# Design review: a minibinder for a Bet v I/Major latex protein domain

The target is a Bet v I/Major latex protein domain-containing protein from commelinids: MHIALRPTELIGSMEAGSLCHEFETDLPAADVWEVYGGLLLGQLVPQLLPHVLPKVEHLEGDGGVGTALLVYFPPGAPGPGTHKEVFTKIDNENYIKEATVVEGGFLDLGFKKFMFRLEIIAKEEKASLIRSSIEYEVDDEHKSNASLVSTGALAAIAEAITKYIKEEKSSNKQAAD

The starting design is a helical minibinder of 79 residues: SSYIERYIEILEALADVVEDLLENSDLSDSQRQQLENLLERIRAEIEEARENGDEISEEEARRYVRFFAYDIELFRESR

In silico complex, binder last:
């Protein structure tokens, strides 16, 4: 039995995929969402992780749907030097944020869709999970470029932001005493 | 062509680095997840290069090596 798929009939010149990273925290989901859910994430990451994202420029929007950011990658990083992303979903009830790349970045490598999904999942009153996903579609001609998709920066960000929140909470607790 | 053989050798060396990190490091669940994902991607590219190496240009091969090496360095710098 031959089960080979004809490229144009099944793929239609596109391959879809996703990649996910999960980071467990000892923080309430609401505290994590306070950073992830709006503009604060893009403001903090260049300060905490300049070797990962040296600069994030706010182009428009107030942190809701339609907010646009220009993200700069380090000079030594491979690939295109910037991308523009737009917040395409902000769900404050379920702690879900989606940011879609609309110019540059992986779109210059044959990707037709490249979207970040950031989910904060409550585990217990003082515990949560940061689920960071990339959903993408890449032209069949460039399908091997799918192997370049990485959640490594998102993992580093989750660790740095969790540490920042814990340190901020500890400092505020000491000052209140 | 000859650059594909070198490309595969380099990818195998990068995979060995990641395997060494997985075997010989004290890893959180998050860090293990990062390395396992990276290893899977490198191994998939080795398979692609062996099956369809004629379809990979020398420039593309160099680009992929830079991306995988960068991901390893990002992991090390983030620890």
């Amino acid at each position: 039995m031959h089960i080979a798929l004809r490229p144009t009939e099944l793929i239609g010149s596109m391959e879809a995929g996703s990649l996910c990273h999960e980071f467990e925290t000892d923080l309430p989901a609401a505290d994590v969402w306070e950073v992830y859910g709006g503009l604060l994430l893009g403001q903090l990451v260049p300060q905490l992780l300049p070797h990962v994202l040296p600069k994030v420029e706010h182009l428009e929007g107030d942190g809701g749907v339609g907010t646009a950011l220009l993200v700069y990658f380090p000079p030594g990083a491979p690939g295109p030097g910037t991308h523009k992303e737009v917040f395409t979903k902000i769900d404050n009830e379920n702690y879900i944020k989606e940011a879609t790349v609309v110019e540059g970045g992986f779109l210059d490598l044959g990707f037709k869709k490249f979207m970040f999904r950031l989910e904060i999942i409550a585990k217990e009153e003082k515990a949560s999970l940061i689920r960071s996903s990339i959903e993408y579609e890449v032209d069949d001609e460039h399908k091997s470029n799918a192997s370049l998709v990485s959640t490594g920066a998102l993992a580093a960000i989750a660790e740095a932001i969790t540490k920042y929140i814990k340190e901020e909470k500890s400092s505020n607790k000491q000052a209140a005493d | 062509s000859s650059y594909i053989e070198r490309y595969i050798e380099i990818l195998e060396a990068l995979a060995d680095v990641v395997e060494d990190l997985l075997e010989n490091s004290d890893l959180s669940d998050s860090q293990r997840q990062q390395l396992e994902n990276l290893l899977e991607r490198i191994r998939a590219e080795i398979e692609e290069a062996r099956e369809n190496g004629d379809e990979i240009s020398e420039e593309e091969a160099r680009r992929y090596v830079r991306f995988f090496a960068y991901d390893i360095e990002l992991f090390r710098e983030s620890r």

The binder faces the target with its second and third helices. The second runs past the target's strand at His21 and Phe23 and reaches Ser147 and Ser150. The third lies against the target's Ala77–Gly79 loop, Phe106 and the stretch from Ser144 to Ala153.

All structures and outcomes here are computed, and none comes from an assay. Each round makes substitutions in the running best and is compared with it.

## The third helix and the target's Pro78 loop

Round 1 makes Y70L and R79K. The binder's Tyr70 rests on the target's Ala77 and Pro78, while Arg79 has no lasting contact. The model estimates that the pair sharply diminishes binding, so the starting design stays. No reliable bound arrangement emerges. The likelier cause is Leu70, which lacks a flat ring to lay against proline.

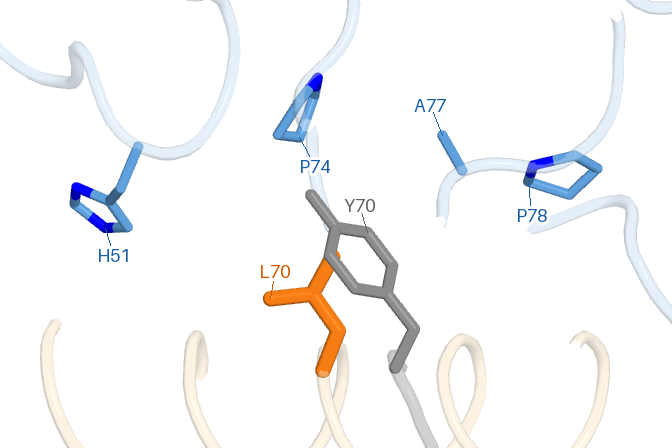
Y70L beside the target's His51, Pro74, Ala77 and Pro78, with the old side chain gray, the new one orange and target residues blue. Dashes in these pictures mark polar contacts in a single prediction; the description keeps to bonds found in a majority of the models.

Round 2 combines E45V, F67Q and L74N. The binder's Glu45 hydrogen-bonds to the target's Ser147, Phe67 sits among Pro78, Gly79, Phe106 and Leu148, and Leu74 covers Gly152 and Ala153. Should these substitutions be made, recognition is predicted to deteriorate severely. The binder finds no convincing placement, plausibly because polar amides give up water poorly on these nonpolar patches.

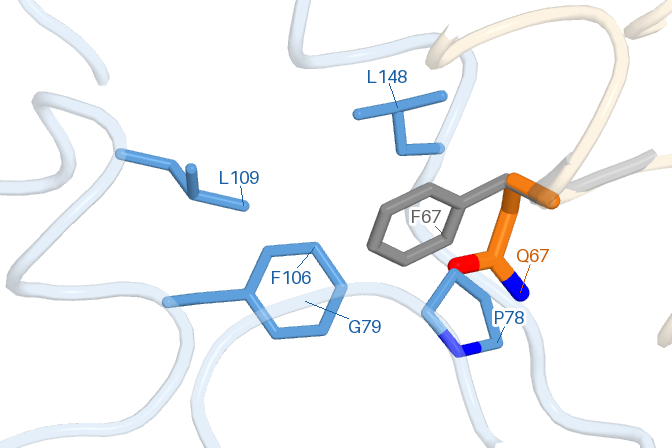
F67Q, laid onto the earlier design's pose, with the target's Pro78, Gly79, Phe106, Leu109 and Leu148.

Round 3 revisits the same two nonpolar contacts with F67Y and L74Q. Checked in silico, this looks like a major downgrade, and the pose is again unresolved. Tyrosine keeps the ring, so its added hydroxyl, the glutamine or both may be too polar here.

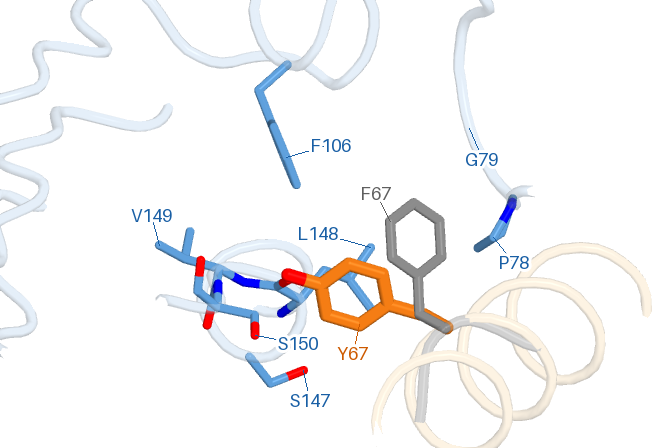
F67Y, laid onto the earlier design's pose, near the target's Pro78, Phe106, Leu148 and Ser150.

## Along the third helix, from target Ser144 to His51

Round 4 makes V17E and Y64F. The binder's Val17 is off the interface. Tyr64 lies against the target's Ser144, Asn145 and Leu148 and hydrogen-bonds to the first two. The prediction is that the pair strengthens binding, and it becomes the running best. Phe64 keeps the packing without the hydrogen bonds, which suggests that the ring matters more than the hydroxyl. Glu17 makes no steady contact, though an indirect contribution remains possible.

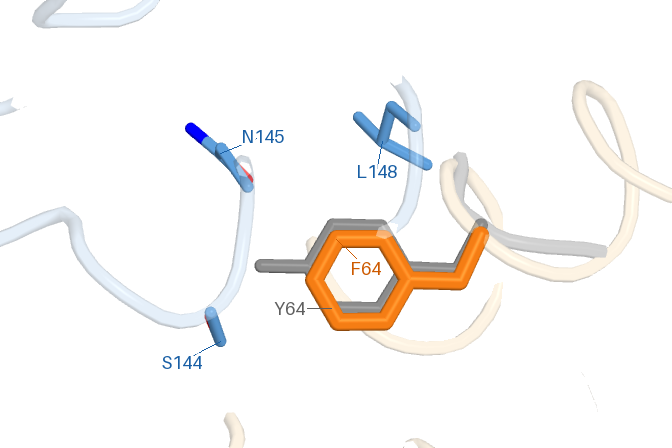
Y64F against the target's Ser144, Asn145 and Leu148.

Round 5 tries E77L and R79K. The binder's Glu77 only grazes the target's His51, and Arg79 has no partner. The pair leaves predicted binding about unchanged and is not kept. Leu77 settles against His51 for no evident gain, and Lys79 stays free. This tolerance of R79K points further toward Y70L as the trouble in round 1.

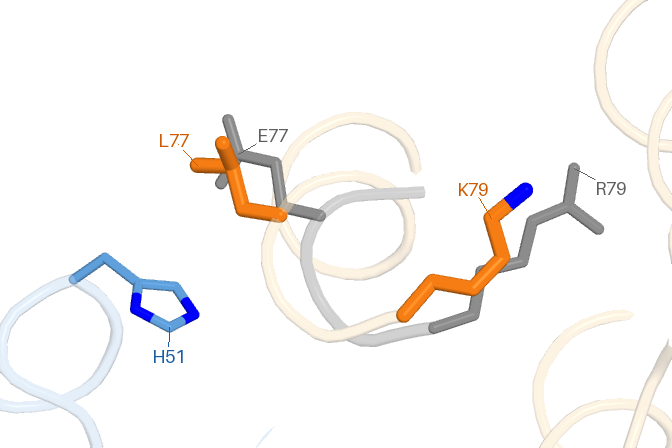
E77L and R79K, with the target's His51.

## Around the target's Ser147 and Ser150

Round 6 pairs E40Q with F68W. The binder's Glu40 has no regular partner, and Phe68 leans on the target's Ser147. The model estimates a large loss of binding. Gln40 remains free and Trp68 still meets Ser147. The binder's Glu77 gains packing on the target's His51, but its Gln33 loses His21 and the Glu22 backbone. The bulkier ring may shift the binder, although the local contacts do not explain so large a drop.

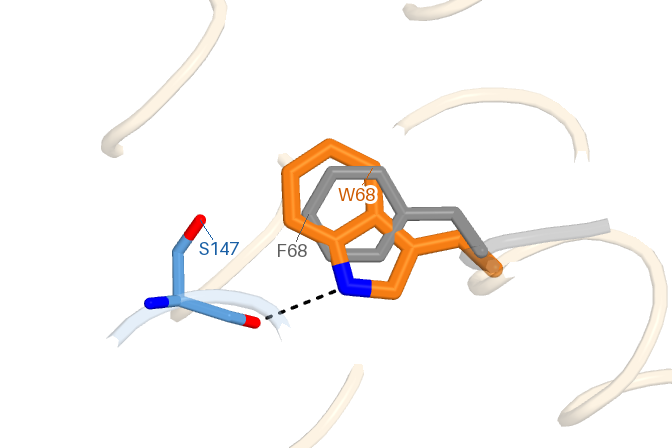
F68W next to the target's Ser147.

Round 7 makes E36V, F67L and F68L. The binder's Glu36 has no stable contact, Phe67 occupies the target's Pro78–Phe106–Leu148 pocket, and Phe68 touches Ser147. With these substitutions, recognition is expected to deteriorate greatly. No dependable complex is predicted. Leucine is nonpolar too, so ring size and shape may matter at one or both positions.

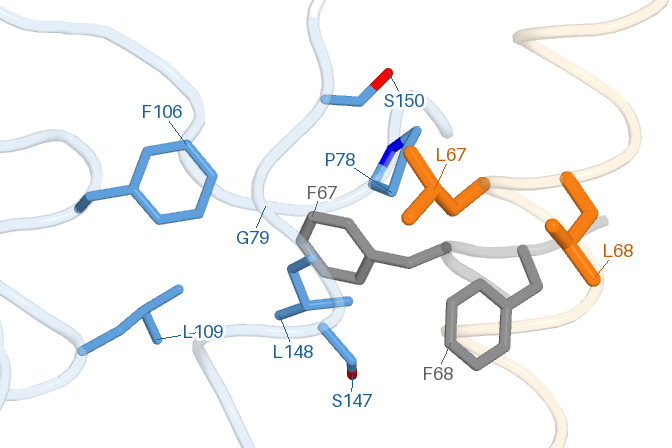
F67L and F68L near the target's Pro78, Phe106, Ser147 and Leu148.

Round 8 tests E36L and D71N. The binder's Glu36 is unengaged, and Asp71 just brushes the target's Ser150. In silico, the pair looks like a steep downgrade, with no trustworthy pose. Such sparse contacts do not explain the result. Both substitutions remove a negative charge, but its role is unproven.

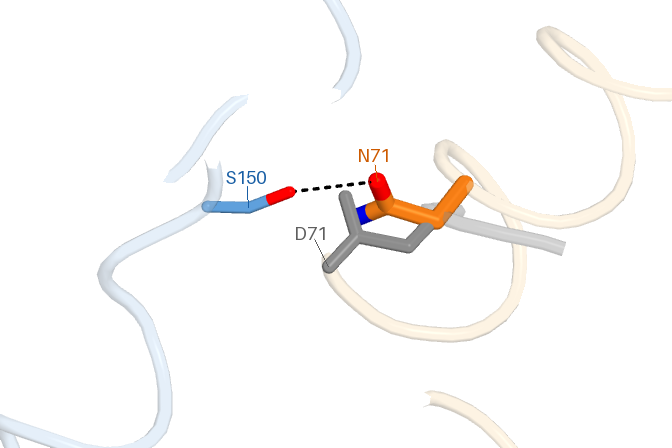
D71N beside the target's Ser150.

## The second helix and its neighbors on the third

Round 9 introduces N37Y and E45Y. The binder's Asn37 hydrogen-bonds to the backbone of the target's Cys20, and Glu45 to Ser147. The computed verdict is that the pair weakens binding, so it is dropped. Tyr37 rests on the target's Leu19, Tyr45 finds no partner, and both hydrogen bonds vanish. The binder's Glu60 and Ser78 pick up the target's Ser144 and Ala156, while its Ser30 and Gln33 lose contacts on the His21 strand. The large rings may displace this helix.

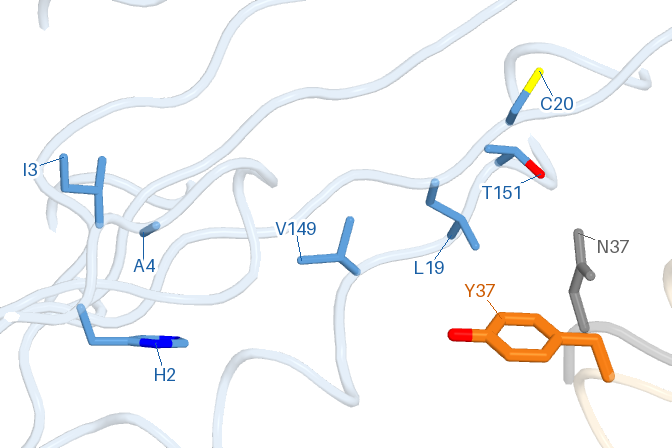
N37Y near the target's Leu19, Cys20, Val149 and Thr151.

Round 10 combines E36Q, R41I and F64I. The binder's Glu36 is free, Arg41 hydrogen-bonds to the target's backbone at Ser147 and Val149 and lies on Ser150, and Phe64 covers Ser144, Asn145 and Leu148. The set greatly weakens predicted binding. Gln36 stays free, Ile41 merely touches the target's Ser147, and Ile64 meets Ser144, Ser147 and Leu148. The binder's Glu48 gains a salt bridge to the target's Lys143, but its Tyr70 leaves Ala77 and Pro78. Isoleucine cannot replace arginine's hydrogen bonds, and the binder appears to slip.

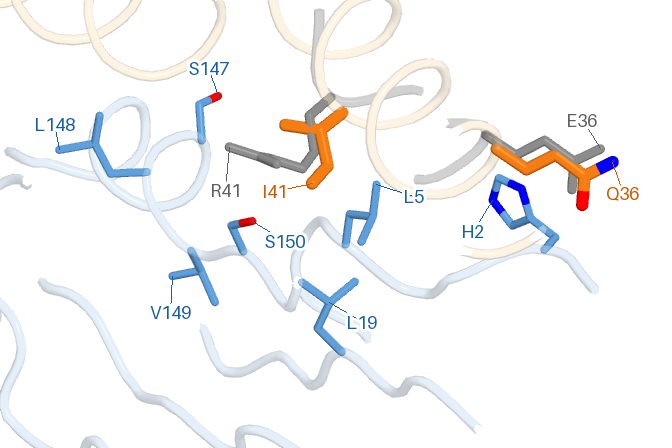
R41I and E36Q, with the target's Leu19 and Ser147 through Ser150.

Round 11 makes R41T, E45N and Y70Q. The binder's Arg41 and Glu45 hold the target's Ser147 region through hydrogen bonds, and Tyr70 lies on the Pro78 loop. The model estimates that binding falls sharply, and it cannot place the binder with confidence. Threonine and asparagine may be too short to reach the old partners, while glutamine offers no ring.

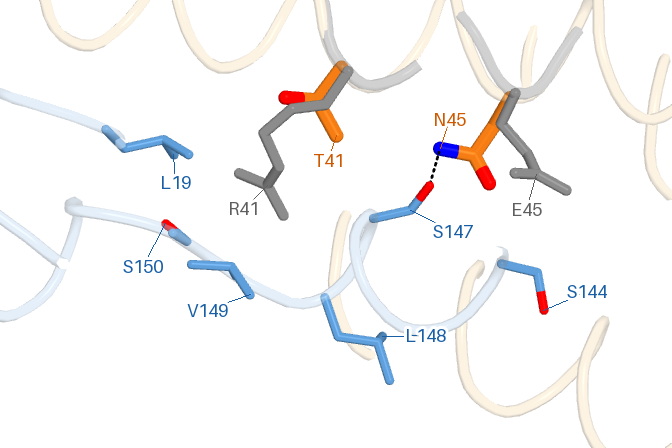
R41T and E45N near the target's Ser144, Ser147, Val149 and Ser150.

## The target helix from Thr151 to Glu159

Round 12 brings Q34E, F75L and S78I. The binder's Gln34 touches the target's Ala155, Phe75 has no steady partner, and Ser78 skims Ala156 and Glu159. Should these be made, recognition is predicted to improve, and the variant becomes the running best.

Glu34 packs against the target's His21, Thr151 and Ala155 and hydrogen-bonds to Thr151 and the Gly152 backbone. Leu75 grazes Gly152, and Ile78 covers Ala155 and Ala156. The binder's Glu60 gains a hydrogen bond to the target's Ser144, while its Ser30 and Gln33 give up some strand contacts. A carboxylate suits the exposed backbone NH groups at the start of a helix, and isoleucine suits alanines, so either could contribute.

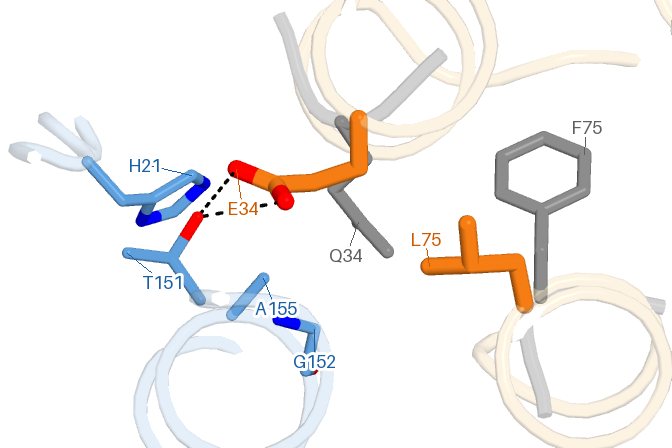
Q34E and F75L with the target's His21, Thr151, Gly152 and Ala155.

Round 13 makes D20E and L74V. The binder's Asp20 is away from the interface, and Leu74 lies on the target's Gly152 and Ala153. Checked in silico, this looks like an upgrade, and it is carried forward. Glu20 stays unengaged, while Val74 keeps both contacts and adds the target's Val52. The binder's Tyr70 now hydrogen-bonds to that valine's backbone and Leu75 settles onto Gly152, although Arg41 loses Ser150 and Phe67 loses Gly79. A shorter, still nonpolar side chain may let the helix seat more closely.

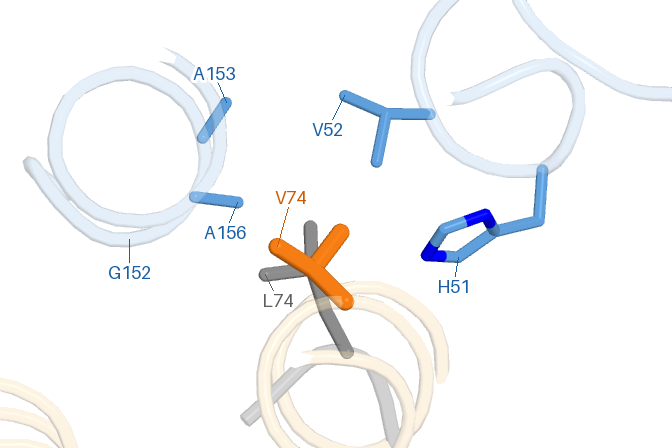
L74V among the target's His51, Val52, Gly152, Ala153 and Ala156.

## The target's Val52 loop and Phe106 pocket

Round 14 tries Y70N and E77D. Besides its hydrogen bond, the binder's Tyr70 packs against the target's Val52, Pro74 and Pro78, while Glu77 rests on His51. The expectation is that the pair weakens binding, so it is set aside. Asn70 retains only Pro78, Asp77 no longer holds His51, and the binder's Val74 loses the target's Gly152. Both replacements seem too short for these loops.

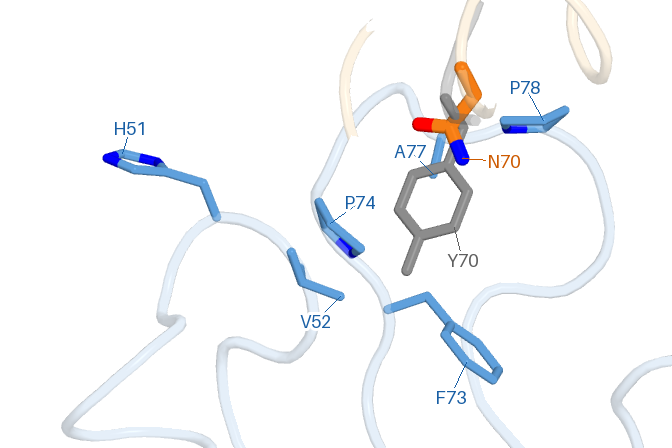
Y70N near the target's Val52, Phe73, Pro74 and Pro78.

Round 15 combines R41D, F67T and E73K. The binder's Arg41 hydrogen-bonds to the target's backbone at Ser147 and Leu148, Phe67 contacts Pro78, Phe106, Leu109 and Leu148, and Glu73 is free. The set severely weakens predicted binding and is not kept. Asp41 instead forms a salt bridge with the target's Arg6, Thr67 keeps only Pro78 and Leu148, and Lys73 brushes His51. The binder's Phe64 loses the target's Ser144, and its Val74 and Leu75 lose Gly152. An underfilled pocket and the missing backbone bonds probably share the blame.

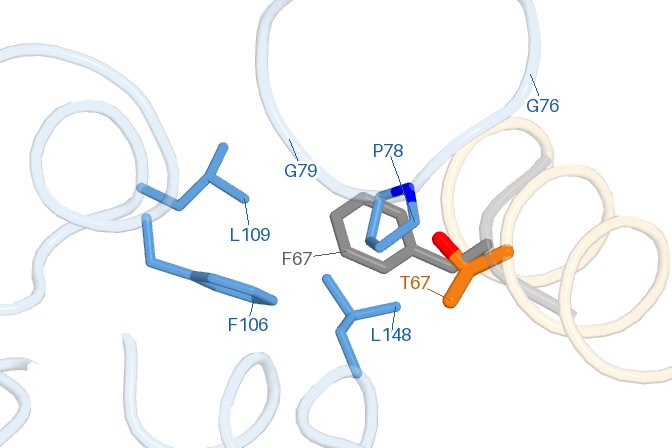
F67T among the target's Pro78, Phe106, Leu109 and Leu148.

## What the target wants

The overall best comes from round 13 and carries V17E, D20E, Q34E, Y64F, L74V, F75L and S78I. Its interface is confidently modelled, and it is predicted to bind far better than the start.

Its sequence is: SSYIERYIEILEALADEVEELLENSDLSDSQRQELENLLERIRAEIEEARENGDEISEEEARRFVRFFAYDIEVLREIR

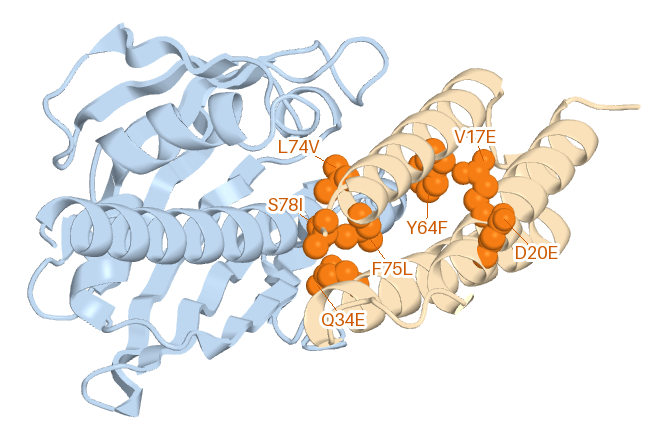
The whole final complex, with the target pale blue, the binder pale orange and side chains that differ from the start as orange spheres.

No substitution is tested alone, so preferences at single positions are inferences. The predictions favor an aromatic face on the binder's third helix: Phe64 over the target's Ser144 and Leu148, Phe67 in the pocket by Phe106, and Tyr70 between Val52 and the prolines. Further along, they favor compact nonpolar side chains, with the binder's Val74, Leu75 and Ile78 covering the target's glycine and alanines from Gly152 to Ala156. On the second helix they favor hydrogen bonding, from the binder's Glu34 to the target's Thr151 and Gly152, and from its long Arg41 to the backbone around Ser147.

The predictions disfavor polar amides at binder position 74, shorter side chains at 41, and every tested replacement of Phe67, Phe68 or Tyr70. Variants that alter the binder's Glu36, Glu45 or Asp71 also fare poorly in the models, so even residues with little target contact call for caution.